The target was a YbjN domain-containing protein from Bacillota, and the sequence used may represent one domain of it. Its site combined a hydrophobic patch on a helix with a neighbouring strand and loops bearing nonpolar, acidic and basic side chains. All structures and binding outcomes described here came from computation, and none was measured in an experiment.

Target sequence: MGRNYNQEIAMCIKNFLEKDEWQFDFEEDKGVFHFGLTLHNKIKSLEYHIVVREYDYTSYGVIPISADECKAEMAEFLTRTNYGLNNGNFELDYRDGEIRYKCFVNCDGVMPGEQIVKDSIYLPAMVVRHYADGILAVIFGMKTPEQAVKDCEEAE

The starting design, a 65-residue minibinder: MPKFDSYEEFKEYYKEEMRELRRFFKKRIKKAKSPEEAERLIDEFMDLVEEIKNEENETYKFNFR

Backbone model:
Amino acid sequence: MGRNYNQEIAMCIKNFLEKDEWQFDFEEDKGVFHFGLTLHNKIKSLEYHIVVREYDYTSYGVIPISADECKAEMAEFLTRTNYGLNNGNFELDYRDGEIRYKCFVNCDGVMPGEQIVKDSIYLPAMVVRHYADGILAVIFGMKTPEQAVKDCEEAE
Amino acid sequence: MPKFDSYEEFKEYYKEEMRELRRFFKKRIKKAKSPEEAERLIDEFMDLVEEIKNEENETYKFNFR
């Protein structure tokens, strides 16, 4: 089949999702997984897109509210937040204010193990959980970006 | 529920609905008289966002865990 992604990488992801009992859609012509995760915080959920390529894949967790009318403030918040993250990062689409968390997984030379796949799905959820209050505070103009980041990172 | 000719038309409809809802709540939140009132309004807004996303998902069979 002349698809433009590595089907073995896709199978690793599919096997994890099936074993861990996720319900998902897989666009076989594009190599894209699509599913959601309910969170236990004010953001409520993430919409996942996992995009498989020839030598890697990327897990995107998309936040269900946009910064369409506060892109500058959200850009500052996310830039300050990203500086301290070890794995992955937030992205902001300046066209419509969509916010997503990106986890890239290199598979060149080795297929991703079950724990690597699991981590690429749950890391966006963990980071969004940590910053949910700040994201909403910026969207609604309740805090400056700097104060919102400080409050999220000082909460324990 | 409006009829749509494509998935892209469907998504644009819910984006506009989300935008209007966000604007309505932002005005109310800015006028909140206490942090507790602002938090309640944010929770109310996010509950409505979830309802809209559930309607979108059921229409196009998006799966949530």

The target's helical patch comprised Leu136, Ile139 and Phe140, with Met142, Pro64 and Ile65 adding nonpolar surface from loops. Its Asp68, Glu69 and Asp96 supplied negative charge, and its Lys42 and Lys44 positive charge.

The binder presented two helices. Helix 1 offered Lys15, Arg19, Arg22 and Arg23 to the target's acids. Helix 2 laid Ile42, Phe45, Met46 and Val49 on the nonpolar surface and paired acidic side chains with the target's lysines. The binder's C-terminal residues reached further, to the region around the target's Gly36. Every edit below was made in the binder, on the best design so far, called the parent.

The first variant combined P35D, A38V and E50M, all in helix 2, and it outperformed the starting design in silico. Binder position 35 had no steady contact before or after. Ala38 had only grazed the target's Met142, whereas the larger valine packed against it. Glu50 had hardly reached the target's Lys44, but methionine lay against both Lys44 and Ser45. A lysine has a long hydrocarbon stem, so it can partner a nonpolar side chain as well as an acid. Elsewhere, the binder's Arg22 gained a salt bridge to Asp68, and its Phe25 settled on Phe140. Fuller packing was a plausible cause of the gain, though no single edit could be credited. All three were carried forward.

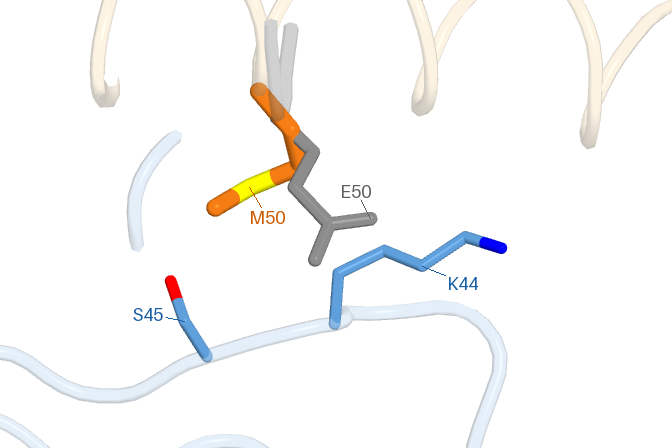
E50M beside the target's Lys44 and Ser45, with the old side chain in gray, the new one in orange and target residues in blue. The close-ups each come from a single predicted structure, whose polar contacts are dashed; the text counts only contacts that most of the models share.

With K26N, D47H and R65H, the next variant scored level with the parent. In helix 1, asparagine kept the packing that Lys26 had made on the target's Phe140. In helix 2, His47 gave up the salt bridge from Asp47 to the target's Lys44. At the binder's C-terminus, Arg65 had formed a salt bridge with the target's Asp20, packed on Trp22, and hydrogen-bonded to Gly36, Thr38 and Tyr122; histidine held none of these. That so much could vanish without cost suggested that the terminal contacts were worth little, although new packing by the binder's Arg22 on Glu69 and Phe140 may have compensated. The parent stayed.

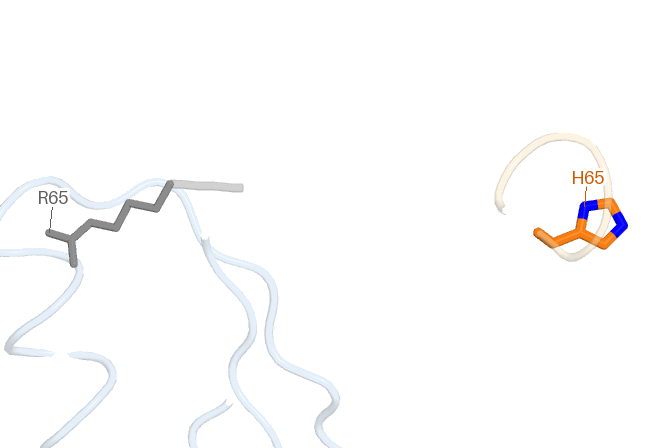
R65H, with the old binder laid onto the new pose and no target residue near enough to draw.

R65K was then tried alone, and predicted binding was stronger. Lysine kept the positive charge, yet it lost the arginine's whole network and found no steady partner on the target. The contacts did not explain the improvement. They did show that a residue with many modelled interactions could be dispensable. This variant became the parent.

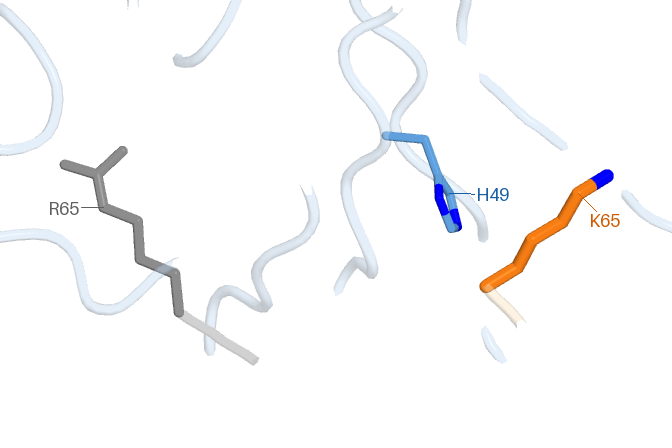
R65K, with the old binder laid onto the new pose and the target's His49 drawn.

A variant carrying R22E, K26R and K65E came out behind in the prediction. The binder's Arg22, in helix 1, had formed salt bridges with the target's Asp68 and Glu69 while packing on Ile139. Glutamate replaced these with a hydrogen bond to the backbone of Ser66. Arg26 traded packing on the target's Phe140 for a salt bridge to Glu69 and a hydrogen bond to the Ile139 backbone, and binder position 65 remained free. The pose shifted, and the binder's Asp43 lost its pairing with Lys44. Putting an acid beside the target's acidic loop was the likeliest fault, but it was not isolated, and the edits were dropped.

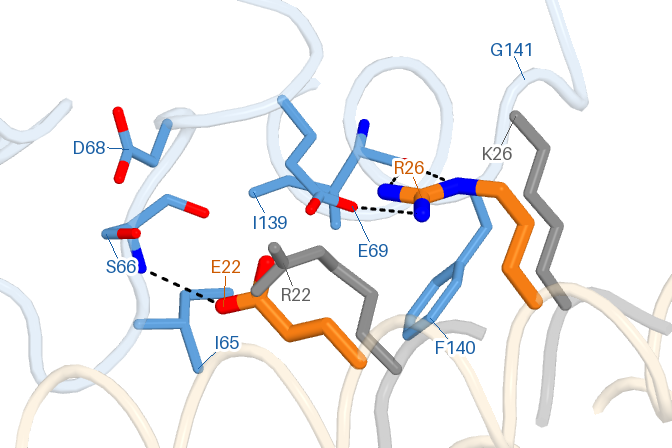
R22E and K26R among target residues including Ser66, Asp68, Glu69, Ile139 and Phe140.

The single edit K53E, in helix 2, was inferior by the score. In the parent, Lys53 had packed on the target's Pro64. Glutamate gained a hydrogen bond to the target's Ser45, but it lost that packing and brought its charge close to the target's Glu47. Repulsion and lost packing apparently outweighed the new bond, so the lysine was retained.

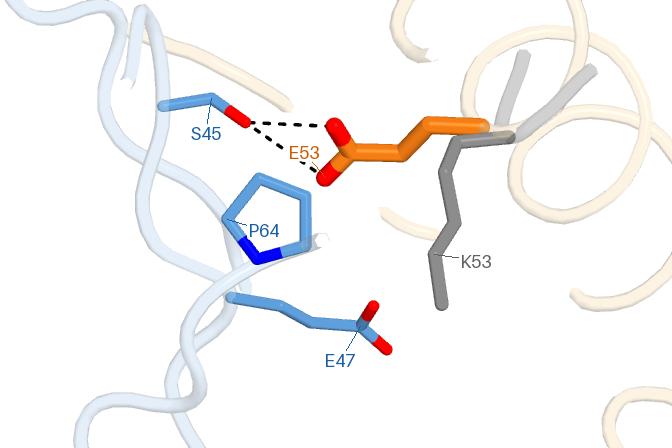
K53E with the target's Ser45, Glu47 and Pro64.

M18L, another lone edit, scored above the parent. Neither side chain at this helix 1 position touched the target steadily. The only contact changes were losses, of the binder's Ile42 from Phe140 and its Phe62 from His34, so the interface offered no explanation. Leucine favors helices and is less flexible than methionine, and it may have steadied the binder itself, but that was conjecture. The edit was carried forward.

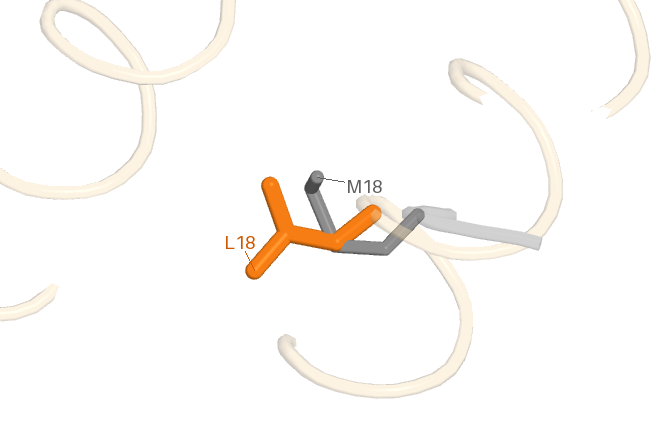
M18L, with no target residue close enough to be shown.

When F25W, F45M and V49T were made together, predicted binding was far weaker. The binder's Phe25 had packed on the target's Phe140, which the bulkier tryptophan only brushed. Met45 still reached the target's Ile65 and Phe140, though with a flexible chain in place of a flat ring. Val49 had covered the target's Pro64 and Ile65, whereas threonine, similar in shape but polar, scarcely met Pro64. The pose moved, and the binder's Arg22 left Glu69 and Ile139. The hydrophobic centre seemed sensitive to both shape and polarity, although the blame could not be divided. None of these edits was kept.

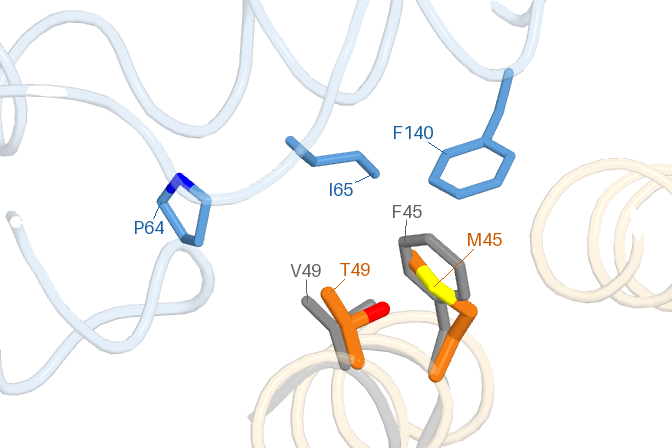
F45M and V49T facing the target's Pro64, Ile65 and Phe140.

The combination of R22K, D47V and V49I underperformed in silico. Lys22 kept the salt bridge to the target's Asp68 and added contacts with Ile65 and Ser66, but it no longer engaged Glu69 or Ile139. Val47 could not replace the salt bridge to the target's Lys44. Ile49 stayed on the target's Pro64 but lost Ile65, as did the binder's Met46. Even conservative edits had rearranged the contacts, and positive charge alone did not reproduce what arginine did at position 22. The parent was unchanged.

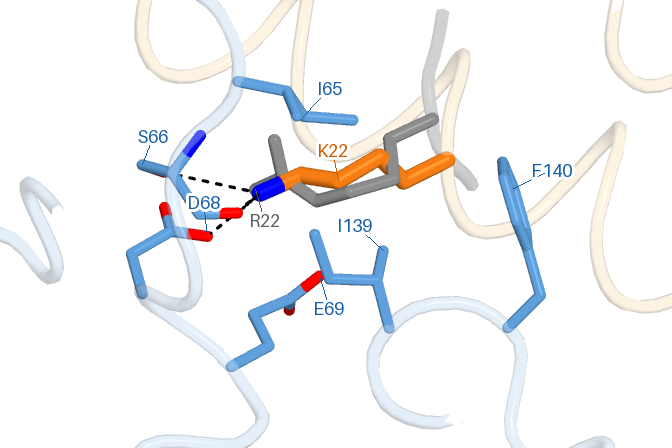
R22K with the target's Ile65, Ser66, Asp68, Glu69, Ile139 and Phe140.

F25Y, K26R and E39Q together left the score essentially where it was. Tyr25 packed on the target's Phe140 as phenylalanine had. Arg26 also held Phe140 and added a hydrogen bond to the backbone of Ile139. In helix 2, Gln39 lay against the target's Lys42, where glutamate had formed a salt bridge. Either each change mattered little or small gains and losses cancelled, and the variant was not adopted.

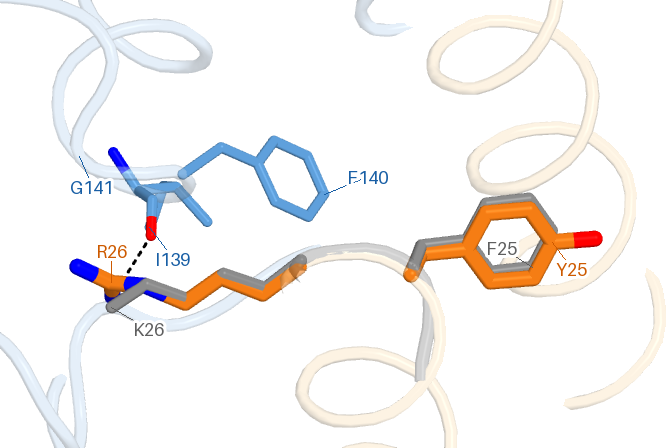
K26R and F25Y next to the target's Ile139, Phe140 and Gly141.

A variant with K15H, F25Y and D47N came out ahead in the prediction. By this stage the binder's Lys15, in helix 1, made only glancing contact with the target's Asp96. Histidine packed against both Asp68 and Asp96 and hydrogen-bonded to Asp68, a role suited to its compact, polar ring. Tyr25 again preserved the packing on Phe140. Asn47 turned the salt bridge with the target's Lys44 into a hydrogen bond, keeping a link that histidine and valine had largely lost. His15 was the most visible addition, but its share of the gain was not tested alone. All three edits entered the parent.

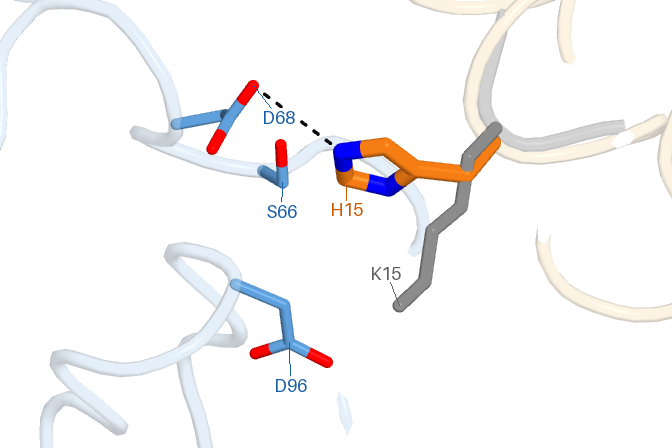
K15H near the target's Ser66, Asp68 and Asp96.

Next came R22N, D43Q and F45Y, which scored far below the new parent. The binder's Arg22 had been pairing with Glu69 and packing on Ile139, and the short, neutral asparagine barely reached either. In helix 2, Gln43 lost the aspartate's salt bridge to the target's Lys44 and made no steady contact. Tyr45 kept the ring's contacts with the target's Ile65 and Phe140. The loss of charge pairing on both helices was a reasonable explanation, though a cost from the tyrosine hydroxyl could not be excluded. The variant was discarded.

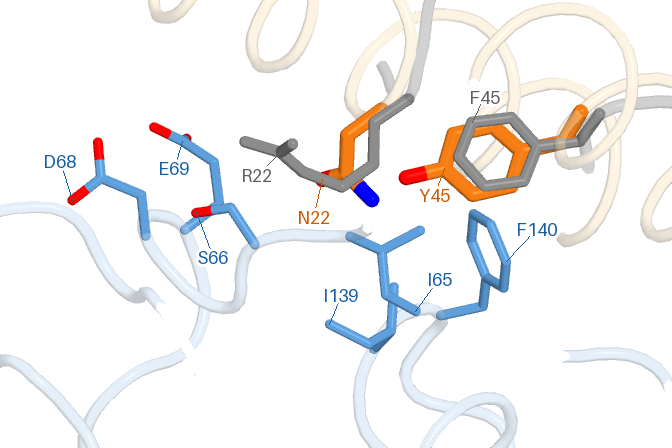
R22N and F45Y with target residues including Ile65, Glu69, Ile139 and Phe140.

The set E39R, F45R and K53R was greatly inferior by the score. The prediction could not place this binder with confidence, so there were no new contacts to interpret. In the parent, Glu39 had paired with the target's Lys42, Phe45 had covered Ile65 and Phe140, and Lys53 had rested on Pro64. In that arrangement, Arg39 would have faced a like charge and Arg45 would have put a charge on hydrophobic surface. Either might have disrupted the complex, and the parent was retained.

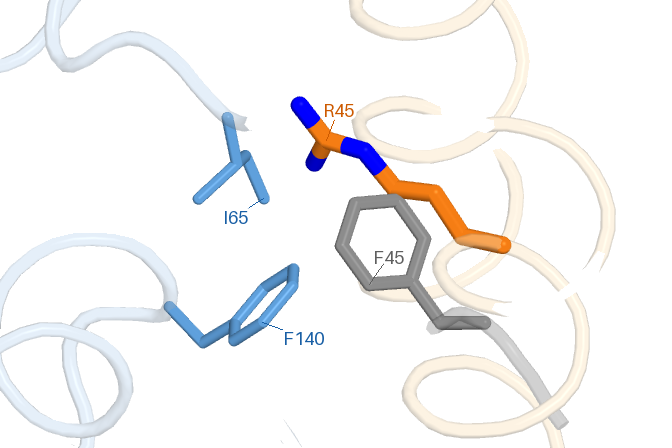
F45R with the target's Ile65 and Phe140.

For H15L, R22E and F45Y, predicted binding was weaker than the parent's. Leu15 still packed on the target's Asp96, but it lost Asp68 and had no polar group with which to hydrogen-bond. Glu22 kept the packing on Ile139 while placing negative charge near the target's Glu69, turning an attraction into a likely repulsion. Tyr45 once more stayed on the target's Ile65 and Phe140. Helix 1 appeared to have become a poorer match for the acidic loop, and these edits were set aside.

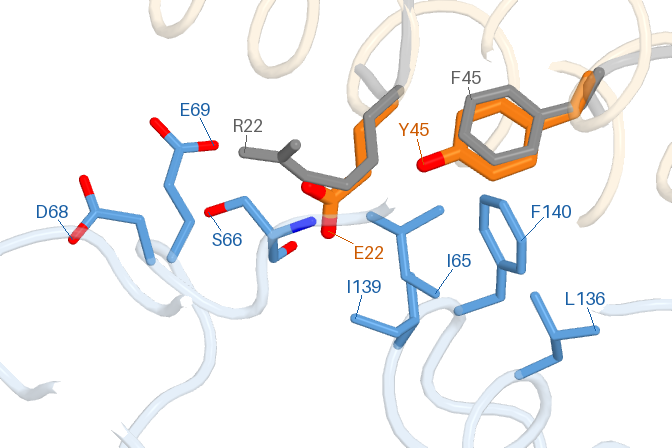
R22E and F45Y among target residues including Ile65, Asp68, Glu69, Ile139 and Phe140.

R22G, made by itself, underperformed by a wide margin in silico. Without a side chain, binder position 22 lost both the salt bridge to the target's Glu69 and the packing on Ile139, leaving only a faint contact with Phe140. Glycine also tends to destabilize helices, which may have added to the cost. Earlier replacements here had all come with other edits, but this one showed directly that the position mattered. Arginine probably suited it by offering a charged tip to the acid and a long stem to the hydrophobic patch, and it stayed.

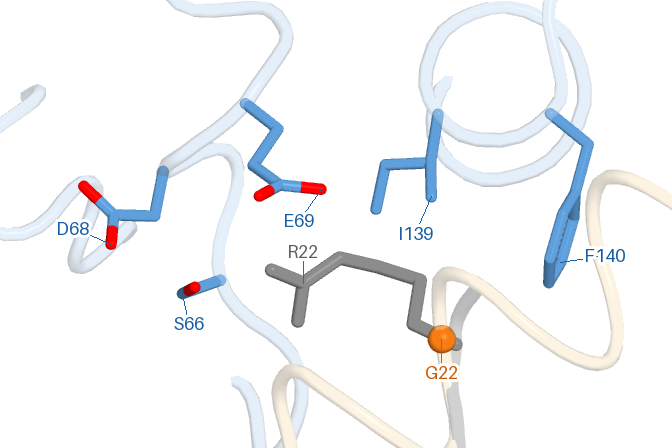
R22G with the target's Ser66, Asp68, Glu69, Ile139 and Phe140.

A variant bearing H15R, M46E and K53F fell far behind in the prediction. Arg15 lost the histidine's hold on the target's Asp68 and hardly touched Asp96, despite its complementary charge. The binder's Met46 had packed on the target's Ile43, Lys44 and Ile65. Glutamate lost Ile43 and lay against Lys42, Lys44 and Ile65 without forming a salt bridge. Phe53 packed on the target's Glu47 and Pro64. The pose shifted, pulling the binder's Arg22 off Ile139, Asn47 off Lys44 and Val49 off Ile65. An unpaired charge in the hydrophobic centre was a plausible cause, though not a proven one. The parent stood.

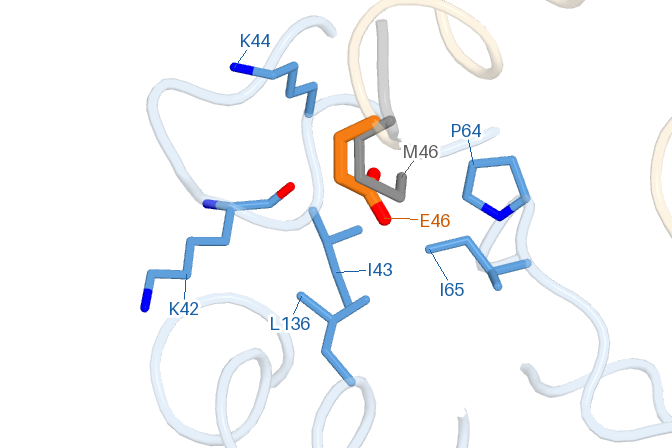
M46E surrounded by the target's Lys42, Ile43, Lys44, Pro64, Ile65 and Leu136.

S34G made no appreciable difference to predicted binding. The residue sat in the loop between the binder's helices and had no steady target contact as serine or glycine. Loops generally accommodate glycine more readily than helices do, which fitted the result. The edit was not carried forward.

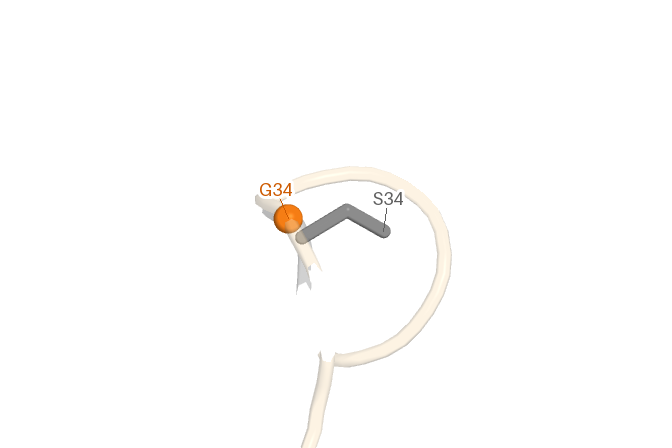
S34G, with no target residue within drawing distance.

The best design overall was therefore the variant that introduced K15H, F25Y and D47N, on top of P35D, A38V, E50M, R65K and M18L. It was far superior to the starting design by the score, and its interface was predicted with confidence.

Its sequence: MPKFDSYEEFKEYYHEELRELRRFYKKRIKKAKSDEEVERLIDEFMNLVMEIKNEENETYKFNFK

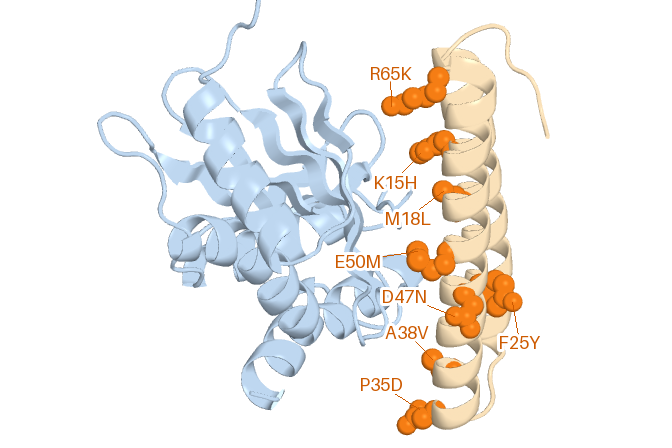
The whole final complex, with the target in pale blue, the binder in pale orange and side chains that differ from the start as orange spheres.

For this target, the predictions favored a hydrophobic centre flanked by matched polar groups. In the centre, the binder's Phe45 covered the target's Ile65 and Phe140, Met46 lay on Ile43, Lys44 and Ile65, and Val49 met Pro64 and Ile65. Around them, the binder's Tyr25 (or phenylalanine), Lys26 and Ile29 gathered on Phe140, its Val38 and Ile42 reached Met142, and its Met50 rested on Lys44 and Pro64.

Toward the target's Asp68, Glu69 and Asp96, the predictions favored arginine at binder position 22, supported by Arg19, Arg23 and a hydrogen-bonding His15. Toward the target's Lys42 and Lys44, they favored acidic or hydrogen-bonding side chains at binder positions 39, 43 and 47. Lysine suited binder position 53, while the C-terminal residue needed no steady contact.

The clearest things to avoid, each tested alone, were stripping the side chain from binder position 22 and placing an acid at 53, near the target's Glu47. With less certainty, because the edits came in groups, the predictions also disfavored other replacements for the binder's Arg22, tryptophan at 25, and charged or polar side chains at 45, 46 and 49.